Nanobody changes on the Gln34 and Asp65 face of a Paracoccus VapC toxin

The nanobody reviewed here covers a mostly greasy patch on the target, with polar and charged residues around its rim. The target is a type II toxin-antitoxin system VapC family toxin from an unclassified Paracoccus, and the sequence used may be only one domain of it. VapC toxins are typically RNA-cutting enzymes held in check by a partner antitoxin.

Target sequence: MTPVLVDSDILIDIATDHPRCGKAAAAALLSAGQGARLIVNPLILAELSLALGRIEALEAVLPGDLFRREALPWPAAFLAGRALRAGTARDGRAGLVDLCIGAHAAVRGYRLLTRQPWRYRAAFPRLGLLHP

Starting nanobody sequence: QVQLVETGGGLVQPGGSLKLSCAASGSDISSFLLGWYRQAPGKQRELVATMLGVRSFYSEDSVKGRFTISRDNAKNTVYLQMNSLKPEDTAVYYCNALSFSRGPQNYWGQGTQVTVSS

In silico complex, binder last:
């Protein structure tokens, strides 16, 4: 099965028990994980740390070894920089961190589970996007 | 390999309670995404409750406020406390344990029958 990289917005929605988005995020994560490895990377951890602020909240969604943790591939970092440069005329909604996450999935041939697929579609038009 | 065995099903009157247990063997379930599903006659299997770390999520349709998922990692067991049972809750209930890190590890129990009837 094609692995799925899990964007930070999904994990934040679950960890905060978001009143509108938390249930859908959990259902989407469960559905994706039925047939595929679920992947996280250090940038996703960094965004969780920034958003949550407490280690206990982080542990609520990243228990033990539930997810496979991968480093950001060097080619993905380069691709993200090129994508940012190519999109300089656009609104700044797709920042470098988002592009690195999308590029990780693109380089490895993964799908990306995100609540905000529009943030990735222009830079990575062939990327398989899953959303809640 | 993980084996899951559900117990605690049975026949109960409307308004009654049951507590389902799912005992795991073969591996520690502390890092698994845990869930309870049910399948009523003629219907597809549906999620009832799932538990990620300390967060629990429930189906909005019929279980909100009546069912509680929990676990005891020391006993390698997950539970579903079912209160205020209704005839619509009649189904085979299945335990599920899921891990994603090394490829999908997806384990199902054999199921336990819950029947809510006068």
């Amino acid at each position: 099965m094609t692995p799925v990289l899990v964007d930070s917005d999904i994990l934040i929605d679950i960890a905060t028990d978001h009143p509108r988005c938390g249930k859908a995020a959990a259902a989407a994560l469960l559905s994706a994980g039925q047939g595929a490895r679920l992947i996280v990377n250090p940038l996703i951890l960094a965004e969780l740390s920034l958003a949550l602020g407490r280690i206990e909240a982080l542990e609520a969604v990243l228990p033990g070894d539930l997810f496979r943790r991968e480093a950001l591939p060097w080619p993905a970092a380069f691709l993200a920089g090129r994508a940012l440069r190519a999109g300089t005329a656009r609104d700044g909604r797709a920042g470098l961190v988002d592009l690195c996450i999308g590029a990780h999935a693109a380089v490895r041939g993964y799908r990306l589970l995100t609540r905000q697929p529009w943030r990735y579609r222009a830079a990575f038009p062939r990327l398989g996007l899953l959303h809640p | 390999q993980v084996q899951l065995v559900e117990t605690g099903g049975g026949l109960v009157q409307p308004g009654g309670s049951l507590k389902l247990s799912c005992a795991a063997s073969g591996s520690d379930i502390s890092s698994f995404l845990l869930g309870w599903y049910r399948q009523a006659p003629g219907k597809q299997r549906e999620l009832v409750a799932t538990m990620l770390g300390v967060r629990s999520f429930y189906s909005e349709d019929s279980v909100k406020g009546r069912f509680t998922i929990s676990r005891d990692n020391a006993k390698n067991t997950v539970y579903l406390q079912m209160n205020s049972l209704k005839p619509e809750d009649t189904a085979v209930y299945y335990c599920n344990a899921l891990s994603f890190s090394r490829g999908p590890q997806n384990y199902w129990g054999q199921g336990t029958q819950v029947t809510v009837s006068s």

Residues are numbered sequentially along each chain, not by an antibody scheme. On the target, Ile14, Ala26, Leu30, Val61, Leu66 and Phe67 supply much of the greasy surface, while Lys23, Gln34 and Asp65 offer polar or charged partners. In the starting nanobody, Leu33 in CDR1 lay against Leu30, and Leu52 and Phe57 in CDR2 covered the Ile14 side. Phe100 in CDR3 sat among Gly33, Leu38, Leu66 and Phe67, while Asn106 hydrogen-bonded to Gln34. Structures and binding effects alike are computed here, and none has been measured. Each design was made from, and compared with, the parent, meaning the best design up to that point.

One design put tryptophan in place of Leu52 in CDR2 and lysine in place of Asn106 in CDR3. It was predicted to bind worse than the starting nanobody, which stayed the parent. Leu52 had rested on the target's Ile14 and Val61, and Asn106 had hydrogen-bonded to Gln34, both to its side chain and to its backbone. The model gave no dependable placement for the new side chains. Tryptophan is much larger than leucine and may not have fitted, but the lysine came with it, so the blame cannot be divided.

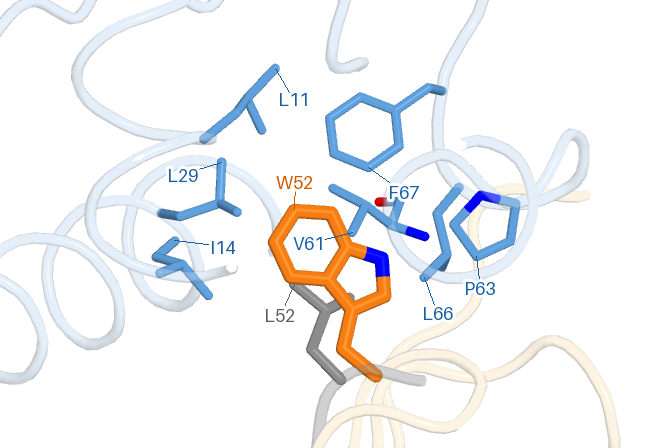
Tryptophan in place of Leu52 (orange, old side chain gray) near the target's Ile14, Leu29, Val61 and Leu66 (blue). Here and below, any dashes link polar atoms that lie close in one sampled model; some don't hold up in repeat predictions, and the text doesn't count them.

The next design combined isoleucine in place of Phe32 in CDR1, isoleucine in place of Leu52, arginine in place of Ser101 and serine in place of Pro104, the last two in CDR3. It underperformed the parent in silico and was set aside. Phe32 had made only slight contact with Leu66. Ser101 had bonded to the backbone of Asp65 and Leu66, and Pro104 had rested on Gly35 and Ala36. No reliable placement was predicted for the new residues, so the contacts do not show which change did harm.

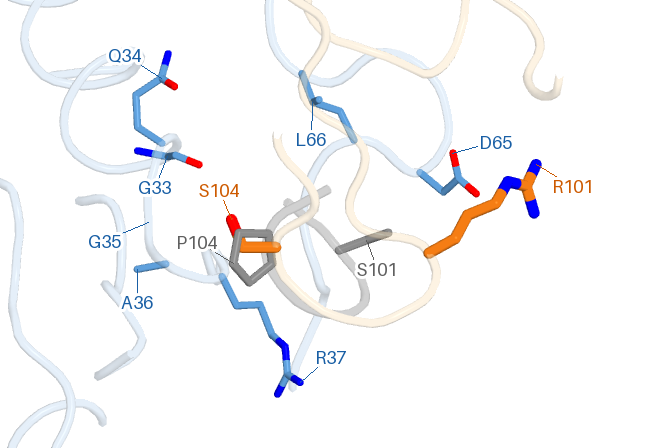
Arginine in place of Ser101 and serine in place of Pro104, laid onto the earlier design's placement, near the target's Gln34, Ala36, Asp65 and Leu66.

Isoleucine in place of Leu52 was then tried alone. This design was predicted to bind better, and it became the parent. Leu52 had touched Ile14 and Val61; Ile52 lay against Ile14, Ala26 and Leu29. A few contacts elsewhere disappeared, including the hydrogen bond from the binder's Tyr37 to Gln34. The two side chains are equally greasy and equal in size, so the gain probably comes from isoleucine's different branching.

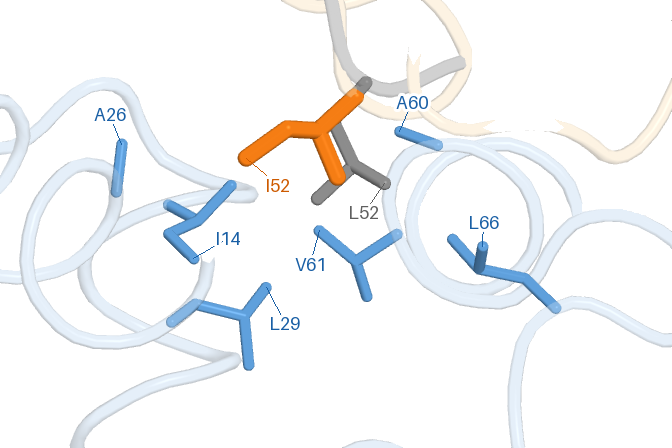
Isoleucine in place of Leu52 near the target's Ile14, Ala26, Leu29 and Val61.

Two CDR3 changes followed: arginine in place of Ser101 and serine in place of Asn106. Together they outperformed the parent in silico and were carried forward. Ser101 had bonded to the backbone of Asp65 and Leu66 and touched Phe67; Arg101 gave those up for a salt bridge with Asp65. Ser106 kept the hydrogen bond to Gln34 that Asn106 had made. Opposite charges attract, which may explain part of the gain, though the two changes were not tested apart.

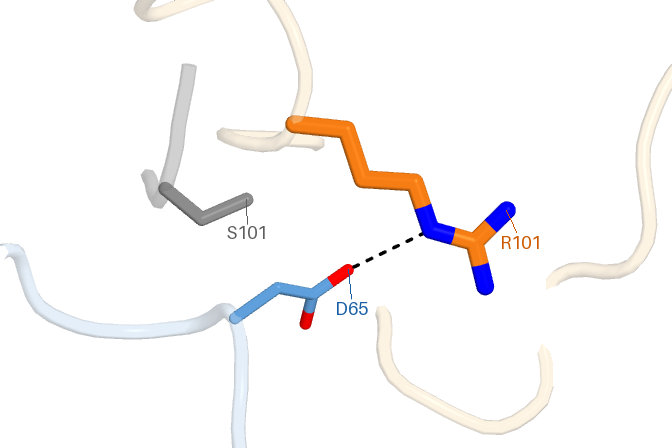
Arginine in place of Ser101 near the target's Asp65, with the old binder laid onto the new placement.

The following design carried isoleucine in place of Phe32, tyrosine in place of Leu33, serine in place of Arg55 and tyrosine in place of Phe100. Its predicted binding was better again, and all four changes entered the parent. Leu33 had rested on Leu30 and Leu66. Tyr33 reached Leu29, Leu30, Pro63, Leu66 and Phe67, and its side chain hydrogen-bonded to the backbone of Val61. In CDR2, Ser55 bonded to the backbone of Ile14 and touched Asp17, where Arg55 had bonded to the backbone of Ala15. Tyr100 gained a side-chain hydrogen bond to Arg37 but gave up Gly33 and Leu38, while Ile32 made only light contact. Tyrosine can offer both a greasy ring and a polar group, which plausibly suits this mixed surface, but no single change can claim the gain.

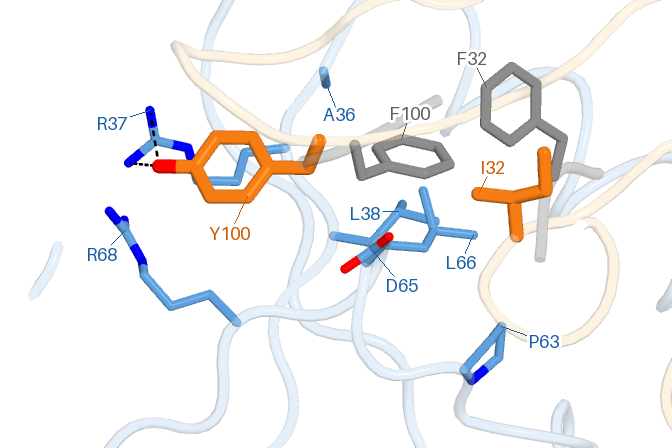
Tyrosine in place of Phe100 and isoleucine in place of Phe32 near the target's Arg37, Pro63, Asp65 and Leu66.

Alanine in place of Ser99, in CDR3, was a single change. The design was predicted to bind about as well as the parent, which was kept unchanged. Both residues only grazed Asp65 and Leu66. With so little contact at stake, it is unsurprising that losing a small polar group made no clear difference.

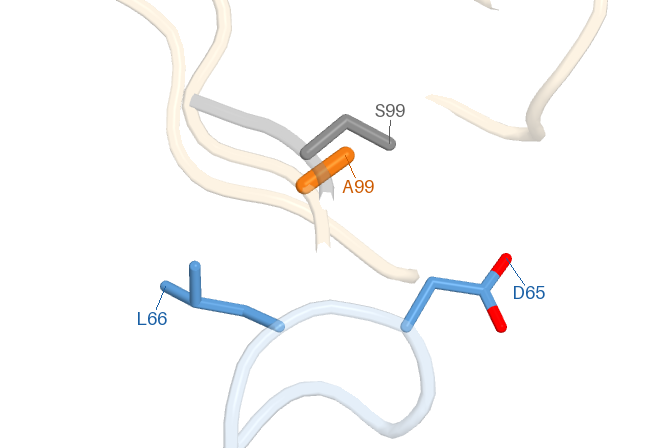
Alanine in place of Ser99 near the target's Asp65 and Leu66.

Next came arginine in place of Ser27 in CDR1, phenylalanine in place of Ile52, phenylalanine in place of Tyr100 and leucine in place of Gly103 in CDR3. This design was predicted to bind far worse, and the parent stood. Ser27 had hydrogen-bonded to Asp65, Ile52 had lain on Ile14, Ala26 and Leu30, and Gly103 had brushed Arg37. None of the replacements was placed with confidence. Phenylalanine lacks the hydroxyl that let Tyr100 bond to Arg37, a likely part of the loss, but the four changes cannot be separated.

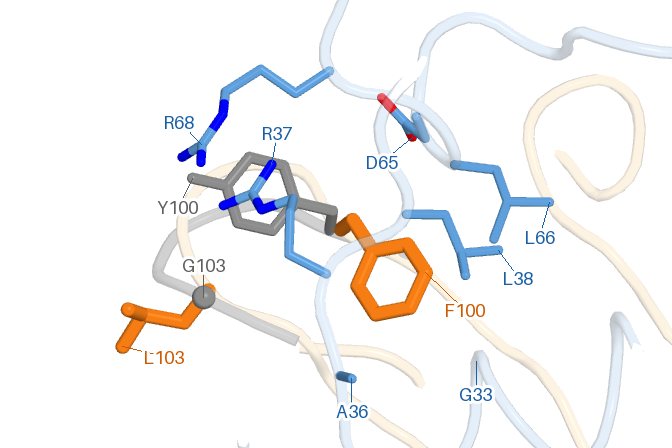
Phenylalanine in place of Tyr100 and leucine in place of Gly103 near the target's Gly33, Arg37, Asp65 and Leu66.

Another design used valine in place of Ile32, glycine in place of Ser55, isoleucine in place of Leu98 in CDR3 and serine in place of Gly103. In silico it underperformed the parent by a wide margin and was dropped. Leu98 had filled a spot among Leu30, Gly33, Gln34 and Leu66, and Ser55 had held the backbone of Ile14. The new interface was not predicted with confidence. Glycine has no side chain with which to replace the serine's bond, which may have contributed.

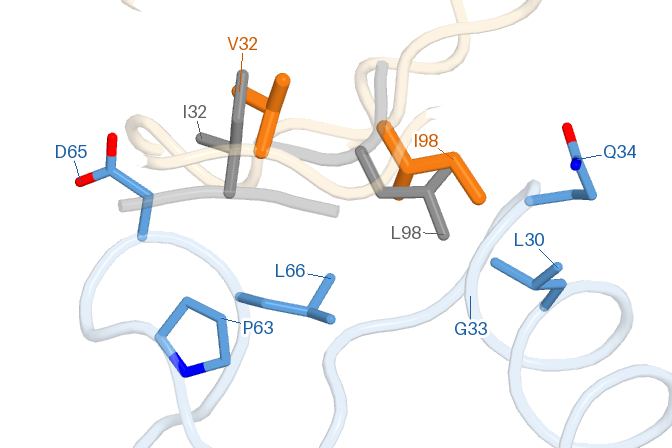
Isoleucine in place of Leu98 and valine in place of Ile32 near the target's Leu30, Gln34, Pro63 and Leu66.

Tyrosine in place of Ser31 in CDR1, isoleucine in place of Leu98, arginine in place of Tyr100 and glutamate in place of Gly103 were tested together. The result was far weaker predicted binding, and the parent did not change. Ser31 had met Asp65 through a backbone-to-backbone hydrogen bond and side-by-side contact, and Tyr100 had bonded to Arg37. The model did not settle on positions for the substitutes. Arginine at 100 may have been repelled by the like-charged Arg37, though its companions could also have done damage.

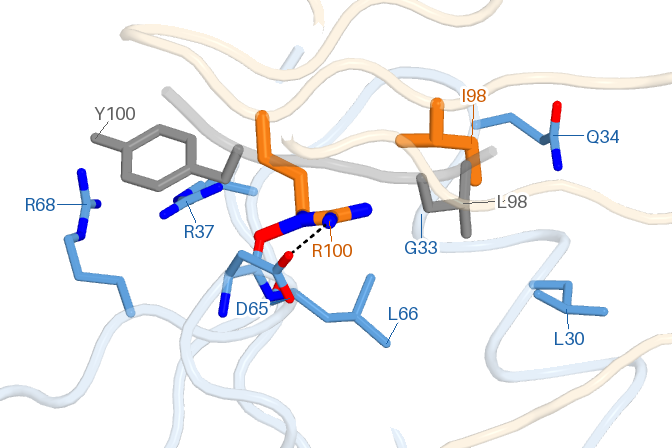
Arginine in place of Tyr100 and isoleucine in place of Leu98 near the target's Leu30, Gln34, Arg37 and Asp65.

A two-change design placed phenylalanine at Tyr33 and tyrosine at Leu98. Compared with the parent, it was predicted to bind far worse, so neither change was kept. Tyr33 had spanned the greasy residues from Leu29 to Phe67 while bonding to the backbone of Val61, and Leu98 had sat by Leu30 and Gln34. No trustworthy arrangement emerged for the new pair. Phenylalanine keeps the ring but cannot make tyrosine's hydroxyl bond, a possible reason for some of the loss; the larger residue at 98 is an equally open suspect.

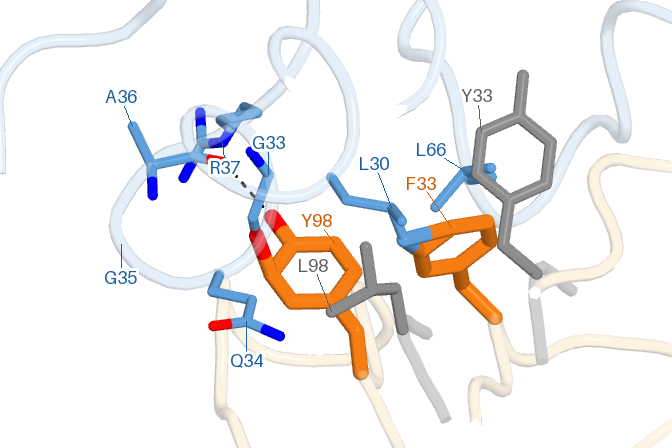
Tyrosine in place of Leu98 and phenylalanine in place of Tyr33 near the target's Leu30, Gln34, Ala36 and Leu66.

Leucine in place of Tyr33, phenylalanine in place of Ile52, glutamine in place of Ser59 in CDR2 and tryptophan in place of Tyr100 made up the next design. It fell far short of the parent in predicted binding and was not carried forward. Ser59 had used its own backbone to hydrogen-bond to Lys23; the other three had the contacts already described. The replacements had no settled placement. Leucine cannot supply the polar group that Tyr33 offered to Val61, which may matter here, but the tryptophan and the other changes confuse the picture.

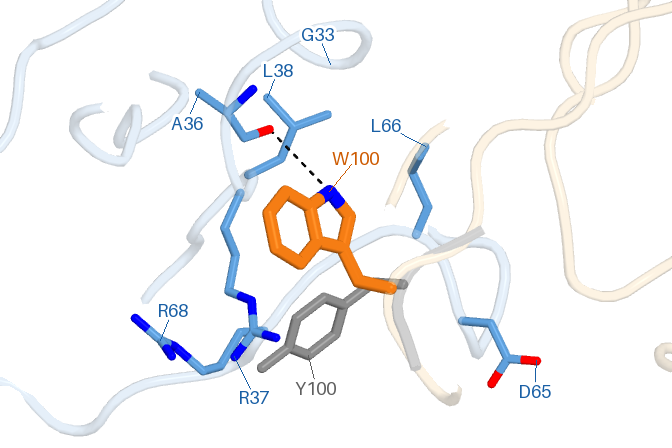
Tryptophan in place of Tyr100 near the target's Gly33, Arg37, Leu38, Asp65 and Leu66.

The design after that had methionine in place of Ile32, serine in place of Tyr58 in CDR2, alanine in place of Tyr100 and serine in place of Gly103. Predicted binding was again far worse, and the parent remained. This time the interface could be read. Ala100 touched Asp65 but lost Arg37 and Leu66, while the contacts of Ser27 and Ser31 with Asp65 vanished. Residues 58 and 103 grazed the same target residues as before, Lys23 and Arg37. Alanine has neither tyrosine's ring nor its hydroxyl, so the change at 100 is a plausible, though unproven, main cause.

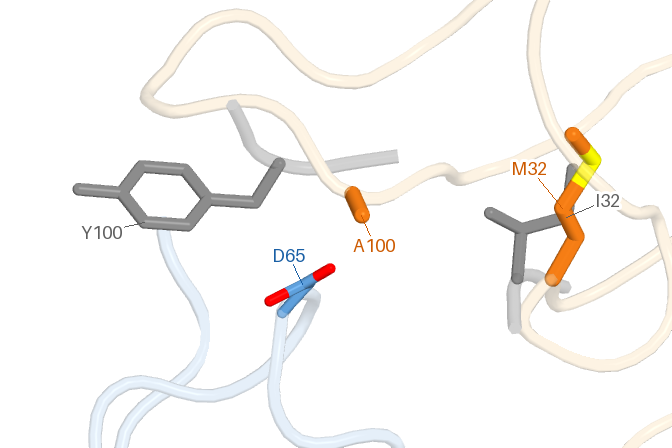
Alanine in place of Tyr100 and methionine in place of Ile32 near the target's Asp65, with the old binder laid onto the new placement.

Valine in place of Tyr33 was paired with phenylalanine in place of Leu98. The pair underperformed the parent heavily in silico, and both were discarded. The parent's Tyr33 and Leu98 had shared the greasy ground around Leu30 and Leu66, with Tyr33 also reaching Pro63 and Phe67. Where the new side chains would sit remained uncertain. Valine is much smaller than tyrosine and has no polar group, so it probably could not cover the same ground, but the part played by Phe98 is unknown.

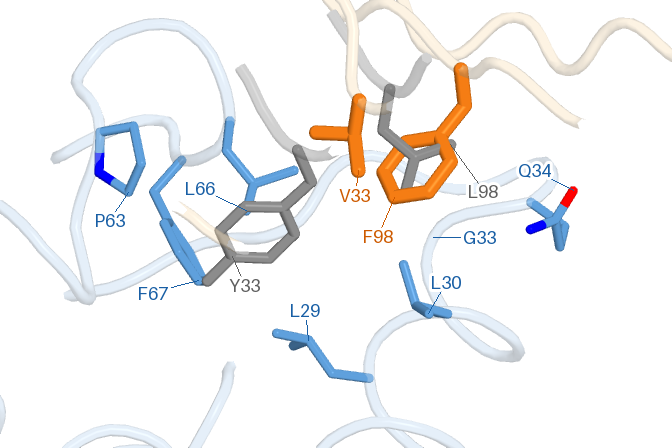
Phenylalanine in place of Leu98 and valine in place of Tyr33 near the target's Leu29, Leu30, Pro63, Leu66 and Phe67.

Serine in place of Asp28 in CDR1 was then combined with three CDR3 changes: alanine in place of Ser99, serine in place of Arg102 and serine in place of Pro104. This design outperformed the parent in silico and replaced it. In the parent, residues 28, 102 and 104 had no lasting contact with the target, and their replacements had none either. Ala99 grazed Asp65 and Leu66 just as Ser99 had, and Tyr100 stopped touching Leu66. The contacts do not explain the improvement.

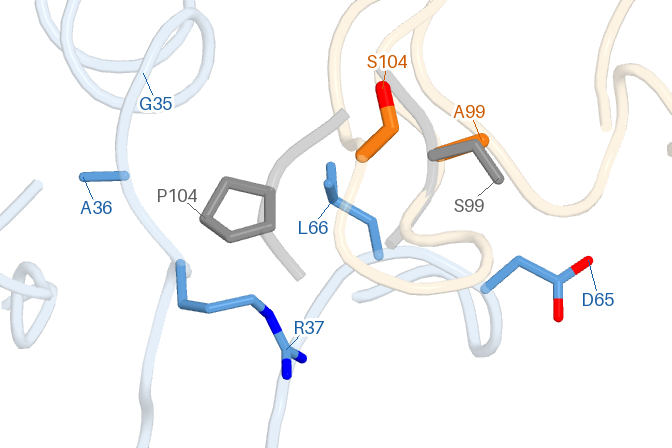
Alanine in place of Ser99 and serine in place of Pro104 near the target's Gly35, Ala36, Asp65 and Leu66.

Tyrosine in place of Asn96, in CDR3, was tested by itself. It was predicted to bind far worse, and Asn96 was retained. Asn96 had hydrogen-bonded to Gln34. Tyr96 kept that bond and rested on Gln34 as well, yet Ile52 lost Leu30, and Gln105 lost its bond to the backbone of Gly33 and its contact with Leu66. The larger ring may have pushed its neighbors out of place.

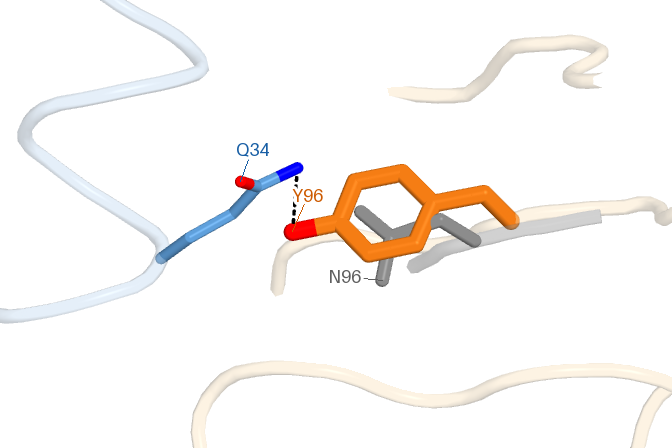
Tyrosine in place of Asn96 near the target's Gln34.

A further design took tyrosine in place of Ile32, methionine in place of Tyr33, leucine in place of Ile52 and phenylalanine in place of Tyr100. Its predicted binding was far poorer than the parent's, which stayed in place. Met33 still covered Leu29, Leu30 and Leu66 but lost Val61, Pro63 and Phe67. Leu52 picked up Val61, Pro63 and Leu66 while losing Ala26 and Leu30. Phe100 swapped Arg37 and Asp65 for Leu66. Methionine cannot make the hydroxyl bond of Tyr33, which may account for some of the drop, but four changes were in play.

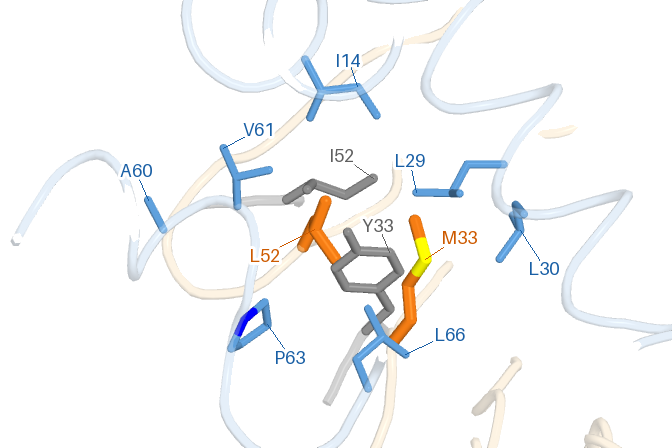
Methionine in place of Tyr33 and leucine in place of Ile52 near the target's Ile14, Leu30, Val61, Pro63 and Leu66.

Arginine in place of Ser31, phenylalanine in place of Tyr58, proline in place of Leu98 and serine in place of Tyr100 were also combined. The design was predicted to bind far worse, leaving the parent as it was. Arg31 kept the contacts with Asp65 and added a salt bridge, and Phe58 grazed Lys23 as Tyr58 had. Pro98 lost Gln34, though, and Ser100 barely met Arg37 and Leu66. Serine is too small to replace tyrosine's ring, a likely contributor that the extra charge pairing did not offset.

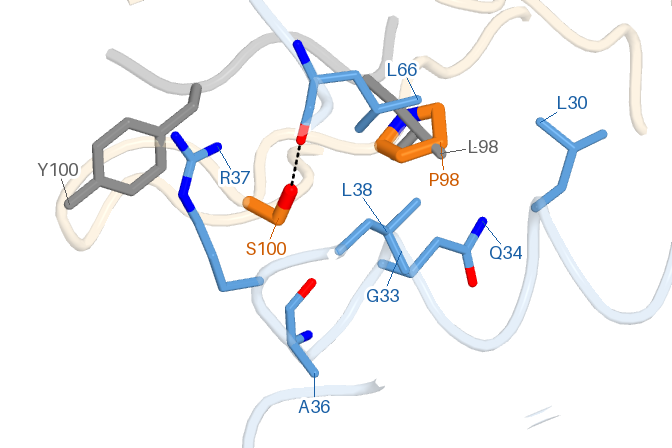
Proline in place of Leu98 and serine in place of Tyr100 near the target's Leu30, Gln34, Arg37 and Leu66.

The best design overall was therefore the parent that already carried serine at 28, 102 and 104 and alanine at 99. It also held Ile32, Tyr33, Ile52, Ser55, Tyr100, Arg101 and Ser106, and it was predicted to bind far better than the starting nanobody.

Final nanobody sequence: QVQLVETGGGLVQPGGSLKLSCAASGSSISSIYLGWYRQAPGKQRELVATMIGVSSFYSEDSVKGRFTISRDNAKNTVYLQMNSLKPEDTAVYYCNALAYRSGSQSYWGQGTQVTVSS

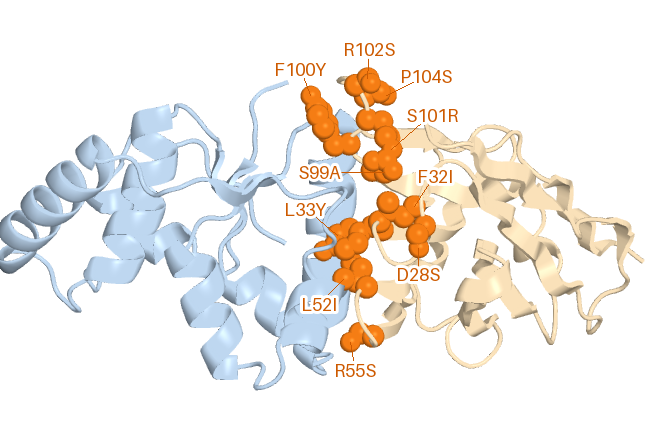
The whole final complex, with the target in pale blue, the binder in pale orange and the side chains that differ from the start as orange spheres.

For this target, the predictions favor a greasy center with polar contacts around it. At position 33 they favor tyrosine, which covers Leu29, Leu30, Pro63, Leu66 and Phe67 and bonds to the backbone of Val61. Phenylalanine, leucine, valine and methionine there all appeared in much weaker designs, though never alone. At 52, isoleucine is the best supported choice, because it improved on leucine as a single change. Tryptophan and phenylalanine at that position appeared only in designs that fell behind. Phe57, never altered, lies on Ile14, Gly22, Lys23 and Ala26 and is worth keeping.

Around the center, the predictions favor small polar side chains where they can bond: serine at 55 for the backbone of Ile14, and asparagine at 96 and serine at 106 for Gln34. The warning against a bulky ring at 96 is firm within these predictions, since tyrosine was tested there alone. Asp65 is best met by arginine at 101, with Ser27 and Ser31 beside it, but more positive charge nearby brought no demonstrated benefit.

Leucine at 98, tyrosine at 100 and glycine at 103 also look worth preserving. Every departure from them in the later designs came with a large predicted loss, but always alongside other changes, so these are cautions rather than proven rules. Position 99 tolerates serine or alanine. The serines at 28, 102 and 104 are favored as a group, for reasons the contacts do not reveal.